# A nanobody against a fatty acid-binding protein

The target is a fatty acid-binding protein from Plakobranchidae.

Target sequence: MDSSFIGSWKLDPSKNVGMEAFGKAMGLPPDQVENYNKLSYVVTMTQDGEKFTVSVDFAGAMPNRSYTMKLGETIDYNSAAGVTAKLTVTMDNGKVLETYENEEKKTKWTVQRSVAGNEMTAVTKLGDATLTQVLIKV

Starting nanobody, numbered sequentially along its chain: EVQLVESGGGLVQAGGSLRLSCAASGSNYKFYAARWYRQAPGKQRELVASITSRGSTNYVDSVKGRFTISRDNAENTLYLQMNSLKPEDTAVYYCWDPPGVPDFYGYWGQGTQVTVSS

Co-folded model of the target and the binder:
């Protein structure tokens, strides 16, 4: 993983774009979409040899989670609900692309991450819905 | 939109039992990988139990042997049977089910209060 991604990154929810349409695409009630639009968390990315670890600290809003993998490897991603999706993480032109596929629900979504200075931009795509979020290095 | 509604909470004496239910509003909803969470005052929300679409269950250590998660796909309902209740089980209990996207995006219930008196 490119070294520019290594570190801890705090989501700045004031910079979210597209959460309402994204939440509707997921079928979330409006009050829950608003709660997710205010949610902040810390993503920590570390690397040990070929393996990188992504950890998410929700500051008590929900249980923390993490995963460890190699670039180009496809793993069974165990969600907080115990649901498995296939996850592959690749690098392309300095951007991270996370590709998720839930075989049981027949859904696929992606997260593309890019770093500029102390900002990481994360663009999540699910069907026609796009959510853009900005994380600040801490 | 999907709405989850918990019921079955209340006041119970230590050693007693309660059965929580979670019903989904809306036609044709099917629980996918449902969970029960709980949150006591001043505490972080914690996972209590989970059940996969294939029926595999997991429990936090503090409730193993006392709580049973189950689901009825025909009734579209999630259950939590809570036996041998302790004062430390006092919390608001929430059901949760993901739409199949990143796991921090899921449908939350409104919660039901469980109070266990000594």
């Amino acid at each position: 993983m490119d070294s520019s991604f290594i570190g801890s990154w705090k989501l700045d929810p004031s910079k979210n774009v597209g959460m309402e349409a994204f939440g509707k695409a997921m079928g979330l009630p409006p009050d829950q979409v608003e709660n997710y639009n205010k949610l902040s968390y810390v993503v920590t990315m570390t690397q040990d040899g070929e393996k990188f670890t992504v950890s998410v600290d929700f500051a008590g809003a929900m249980p923390n989670r993490s995963y460890t993998m190699k670039l180009g490897e496809t793993i069974d991603y165990n969600s907080a609900a115990g649901v498995t999706a296939k996850l592959t993480v690749t690098m392309d032109n300095g951007k991270v692309l996370e590709t998720y596929e839930n075989e049981e629900k027949k859904t696929k979504w992606t997260v593309q991450r890019s770093v500029a200075g102390n900002e990481m931009t994360a663009v999540t795509k699910l069907g026609d819905a796009t959510l853009t979020q900005v994380l600040i290095k801490v | 939109e999907v709405q989850l509604v918990e019921s079955g909470g209340g006041l119970v004496q230590a050693g007693g039992s309660l059965r929580l239910s979670c019903a989904a509003s809306g036609s044709n909803y099917k629980f996918y990988a449902a969970r029960w969470y709980r949150q006591a005052p001043g505490k972080q929300r914690e996972l209590v139990a989970s059940i996969t679409s294939r029926g595999s269950t997991n429990y936090v250590d503090s409730v193993k042997g006392r709580f049973t998660i189950s689901r009825d796909n025909a009734e579209n309902t999630l259950y939590l049977q809570m036996n041998s209740l302790k004062p430390e089980d006092t919390a608001v209990y929430y059901c949760w089910d993901p739409p199949g996207v990143p796991d921090f995006y899921g449908y939350w219930g409104q919660g039901t209060q469980v109070t266990v008196s000594s």

Every structure and effect on binding described here comes from computer prediction, not measurement.

## CDR3 and its neighbors

What does F104Y do? In CDR3, F104 rests against the target's Y41, F58 and M62, and its backbone hydrogen-bonds to the target's Y36. Predicted affinity is lower. The variant cannot be placed reliably, so no contacts explain why one added hydroxyl matters here.

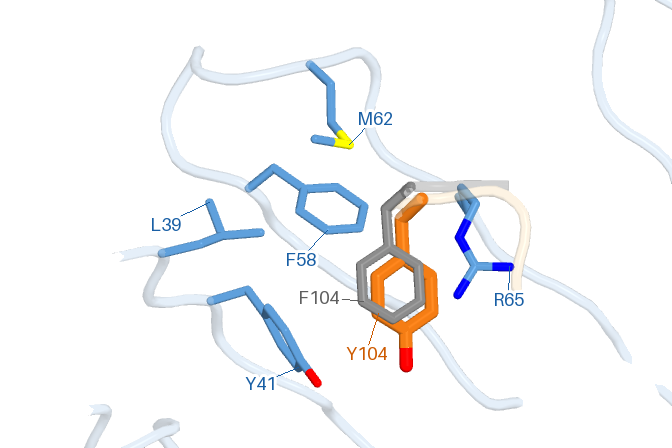
F104Y near the target's L39, Y41, F58 and M62, with the old side chain gray, the new one orange and target residues blue. In every panel, a dashed line is a polar contact in that particular model; only those that persist from model to model count as bonds in the text.

How does S50Y+G100F+F104D fare? S50 in CDR2 grazes the target's A81, G100 makes a backbone hydrogen bond to the target's T107, and F104 lies among hydrophobic side chains. Computed binding goes down sharply, and the pose is uncertain. Aspartate may suit those nonpolar surroundings poorly, though either new ring could also contribute.

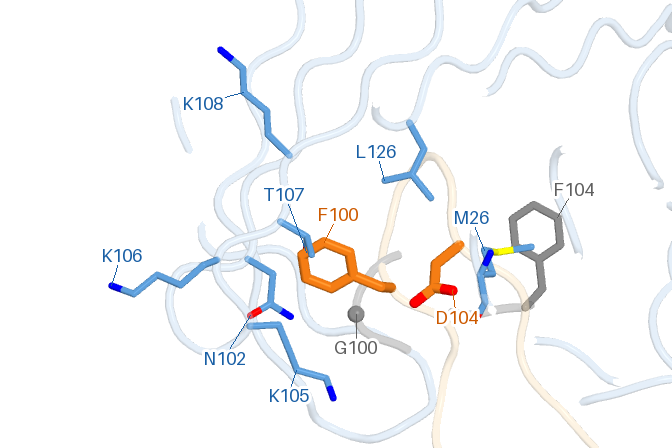
F104D and G100F laid onto the earlier pose, with the target's M26, N102 and T107.

What about V101T+F104N+Y107H? Besides F104, this changes V101, which contacts the target's M26, W109 and L126, and Y107, which meets the target's G27 and L28 and hydrogen-bonds to its M26 backbone. The calculation disfavors the design and leaves its placement unclear. All three replacements add polarity, which plausibly weakens hydrophobic packing.

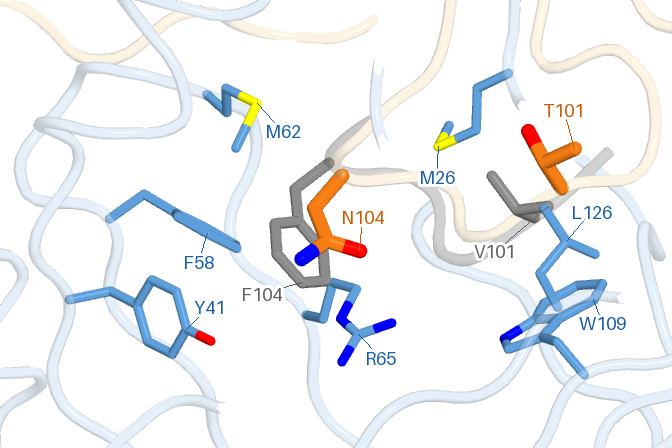
F104N and V101T with the target's M26, Y41, F58 and W109.

What follows from P98Y+G100W+P102V? On either side of G100, P98 touches the target's A81 and P102 the target's W109. Predicted affinity is lower, with no dependable pose. Prolines restrain a backbone while glycine allows unusual turns, so replacing all three may reshape the loop.

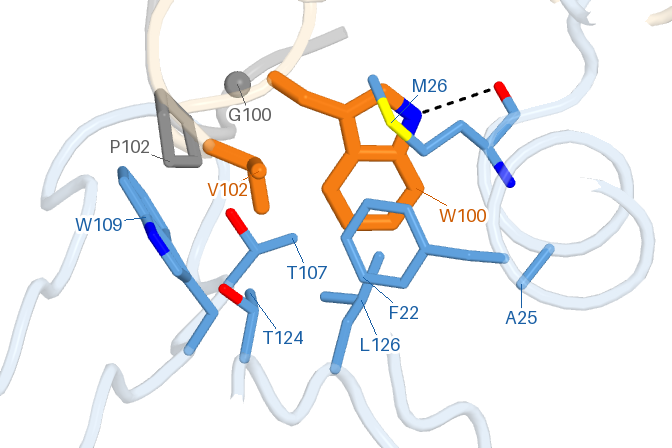
G100W and P102V with the target's M26, T107, W109 and L126.

And S53T+P98Y+G100D? S53 in CDR2 hydrogen-bonds to the target's E104, while P98 and G100 meet the target's A81 and T107. Computed binding goes down, and the new contacts are unresolved. Threonine keeps a hydroxyl, making the CDR3 changes likelier causes, but none is isolated.

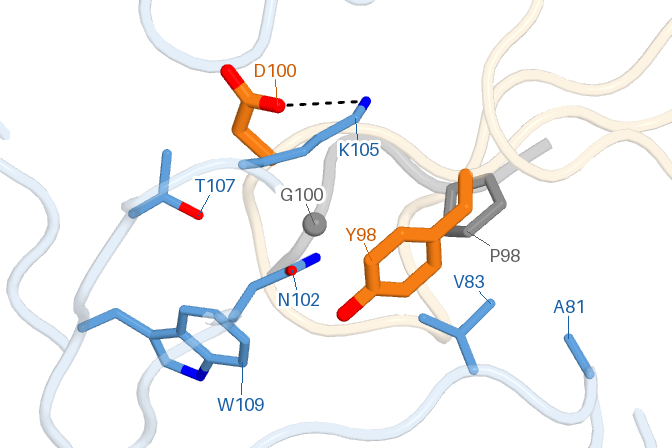
G100D and P98Y with the target's A81, V83, N102 and T107.

## The middle of CDR3

What happens with D103H? D103 forms a salt bridge with the target's R65 and a hydrogen bond with the target's Y77. Predicted affinity is much lower. No trustworthy pose emerges, but histidine is larger and lacks the negative charge, so it probably fits this polar site poorly.

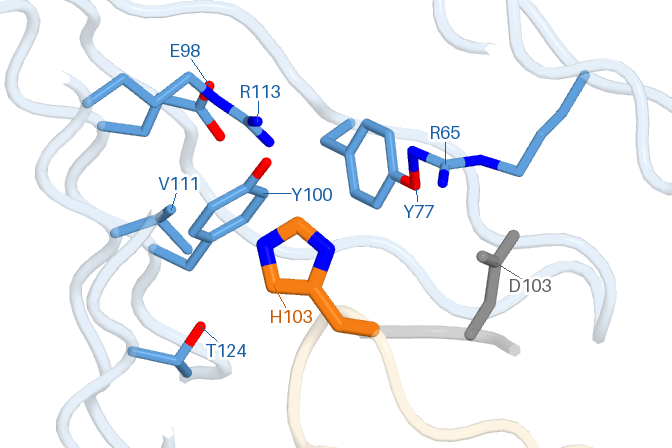
D103H laid onto the earlier pose, with the target's R65, Y77 and R113.

How does G100Y+P102L+Y105F compare? G100 and P102 meet the target's T107 and W109, and Y105 nestles against the target's helical M19, F22, M26 and Y36. The design is disfavored by the calculation, and its binding mode is unsettled. An altered loop shape or the missing hydroxyl could be responsible.

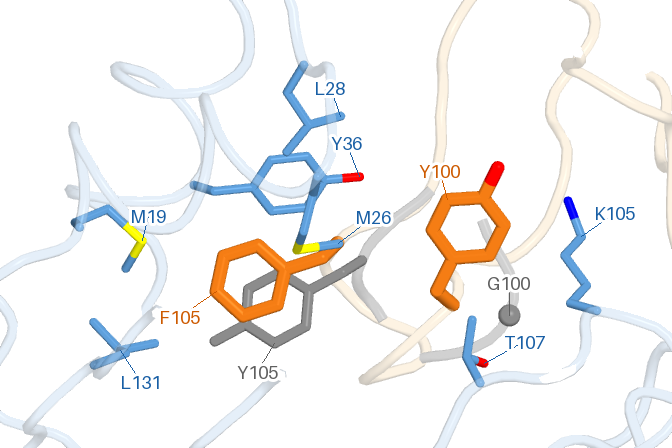
Y105F and G100Y with the target's M19, M26, Y36 and T107.

What does G100H do alone? The glycine's link to the target's T107 runs through its backbone. Computed binding falls steeply, without a reliable pose. Every design so far with a side chain here has lost ground, suggesting that the loop needs glycine's small size or flexibility.

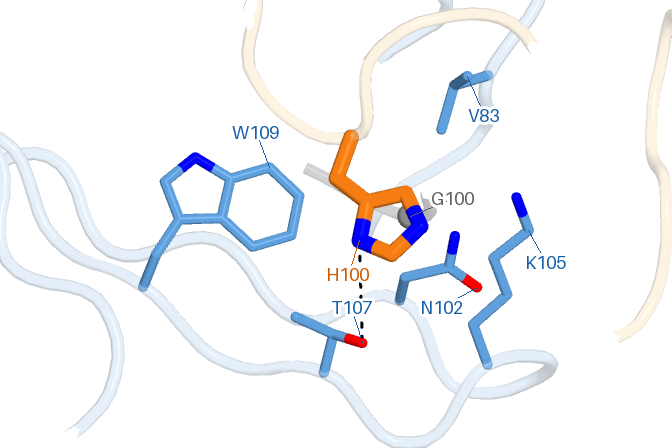
G100H with the target's V83, N102, T107 and W109.

What is the effect of V101W? The valine sits among the target's M26, W109 and L126. The calculation strongly disfavors this design and cannot position it with confidence. Tryptophan is also hydrophobic, but probably too large for the space.

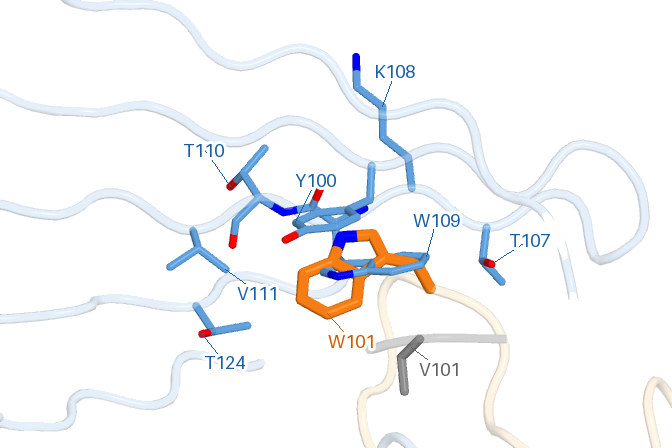
V101W laid onto the earlier pose, with the target's Y100, T107 and W109.

What comes of D103S? Here a small hydroxyl replaces the carboxylate that pairs with the target's R65 and Y77. Predicted affinity is far lower, and the pose is again doubtful. Since both smaller serine and larger histidine fare badly, aspartate's charge or hydrogen-bonding geometry probably matters beyond size alone.

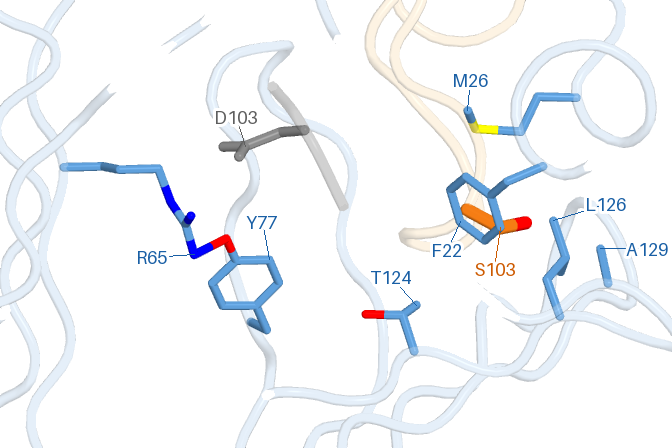
D103S laid onto the earlier pose, with the target's R65, Y77 and L126.

## CDR3 beside the target's helices

How does P99T fare? P99 leans on the target's M26. Computed binding goes up greatly, and this becomes the working design. T99 keeps that contact and reaches the target's L28, while D103 gains backbone hydrogen bonds to the target's A80 and A81. The binder's Y32 loses its hydrogen bond to the target's N102, and framework residues Y37 and Q44 leave the target's P63 and G60. Removing proline's ring may let CDR3 settle into a better fit.

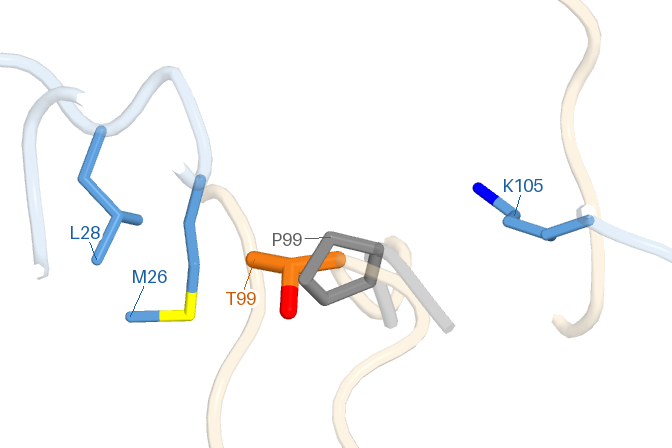
P99T with the target's M26, L28 and K105.

What does Y105L do on top of P99T? Y105 now contacts the target's F22, M26 and Y36. Predicted affinity is lower. Leucine keeps those partners and adds the target's L28, while D103 recovers its salt bridge to the target's R65 and W108 gains a hydrogen bond to the target's Y36. However, the backbone bonds from G100 to the target's N102 and from D103 to the target's A80 disappear. Tyrosine may hold the loop in a better position, though these mixed changes do not settle the cause.

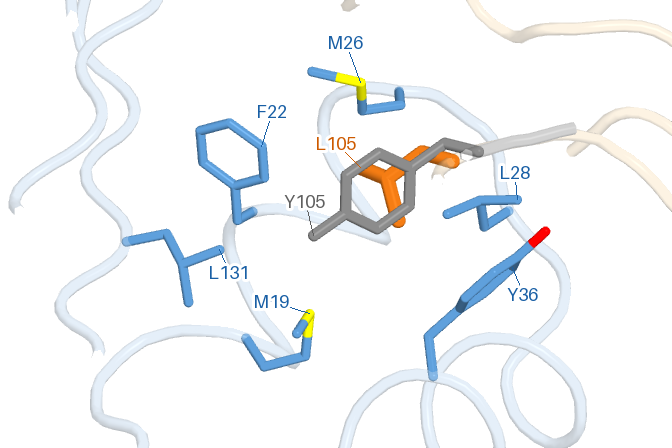
Y105L with the target's F22, M26, L28 and Y36.

## Across the CDRs

What about S53A+D103Y+Y105H? In the working design, S53 only brushes the target's E104, D103 bonds backbone to backbone with the target's A80 and A81, and Y105 lies against the target's helices. The design is heavily disfavored by the calculation, with no clear pose. Losing aspartate fits the earlier results at 103, but the other replacements may share the cost.

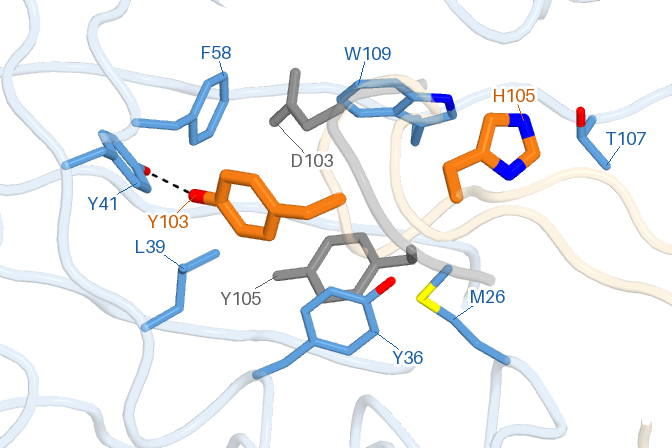
D103Y and Y105H with the target's M26, Y36, Y41 and W109.

How does Y32D+S53L+G106R compare? Y32 in CDR1 covers the target's V83, E104 and K105, S53 skims the same E104, and G106's backbone hydrogen-bonds to the target's Y36. Computed binding goes far down, and the arrangement is uncertain. Aspartate may be repelled by E104, or arginine may crowd the loop.

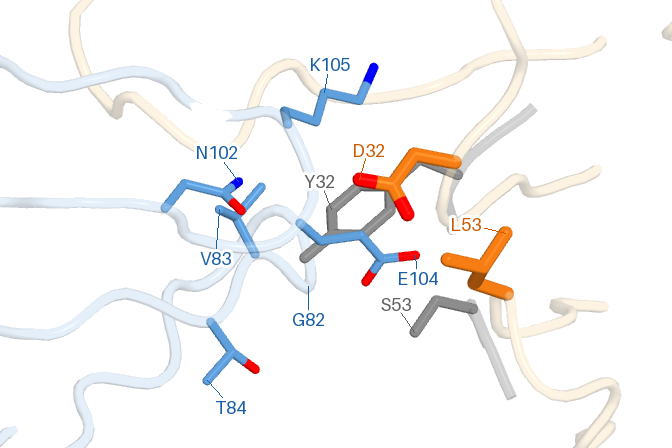
Y32D and S53L laid onto the earlier pose, with the target's V83, E104 and K105.

What happens with K30S+T52S+F104Y? K30 in CDR1 has only slight contact with the target's K105, T52 in CDR2 has no lasting partner, and F104 sits against the target's Y36, L39, Y41, F58 and M62. Predicted affinity is higher, making this the working design. Neither serine holds a stable contact, and Y104 keeps the same five neighbors. P102 gains the target's A85, D103 and Y105 both reach the target's W109, and D103 loses its bond to the target's A80. F104Y alone was disfavored in the starting design, so P99T or the serines may help accommodate it, but no single replacement can take the credit.

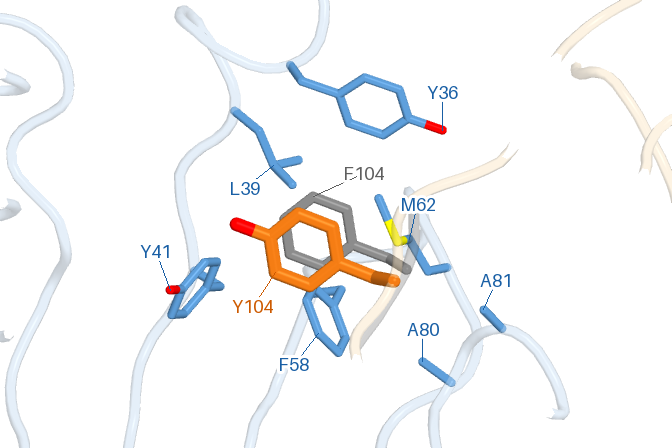
F104Y with the target's Y36, L39, Y41, F58 and M62.

## The whole interface

The best design is K30S+T52S+P99T+F104Y, with a confidently modelled interface and much higher predicted affinity than the start.

Final sequence: EVQLVESGGGLVQAGGSLRLSCAASGSNYSFYAARWYRQAPGKQRELVASISSRGSTNYVDSVKGRFTISRDNAENTLYLQMNSLKPEDTAVYYCWDPTGVPDYYGYWGQGTQVTVSS

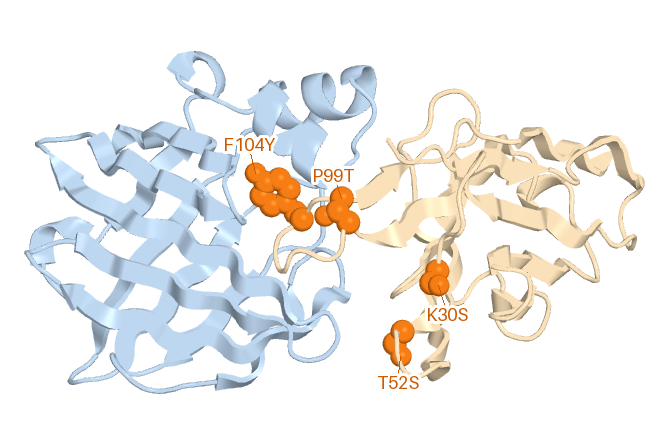
The final complex, with the target pale blue, the binder pale orange and side chains that differ from the start as orange spheres.

The predictions favor an interface carried mainly by CDR3. They prefer threonine to proline at binder position 99, beside the target's M26 and L28, along with glycine at 100, a compact hydrophobic valine at 101 and aspartate at 103. The aspartate's salt bridge is absent from the final model, so its role may depend on the pose.

Position 104 appears to need an aromatic ring against the target's Y36, L39, Y41, F58 and M62, with tyrosine favored only alongside the other retained replacements. At 105, tyrosine is preferred to leucine. The binder's Y32, P98, P102, G106 and Y107 also contact the target and seem worth keeping, though they were changed only in combinations.

The calculations argue against a side chain at 100, tryptophan's bulk at 101, replacing D103 and, less certainly, small polar residues at 104.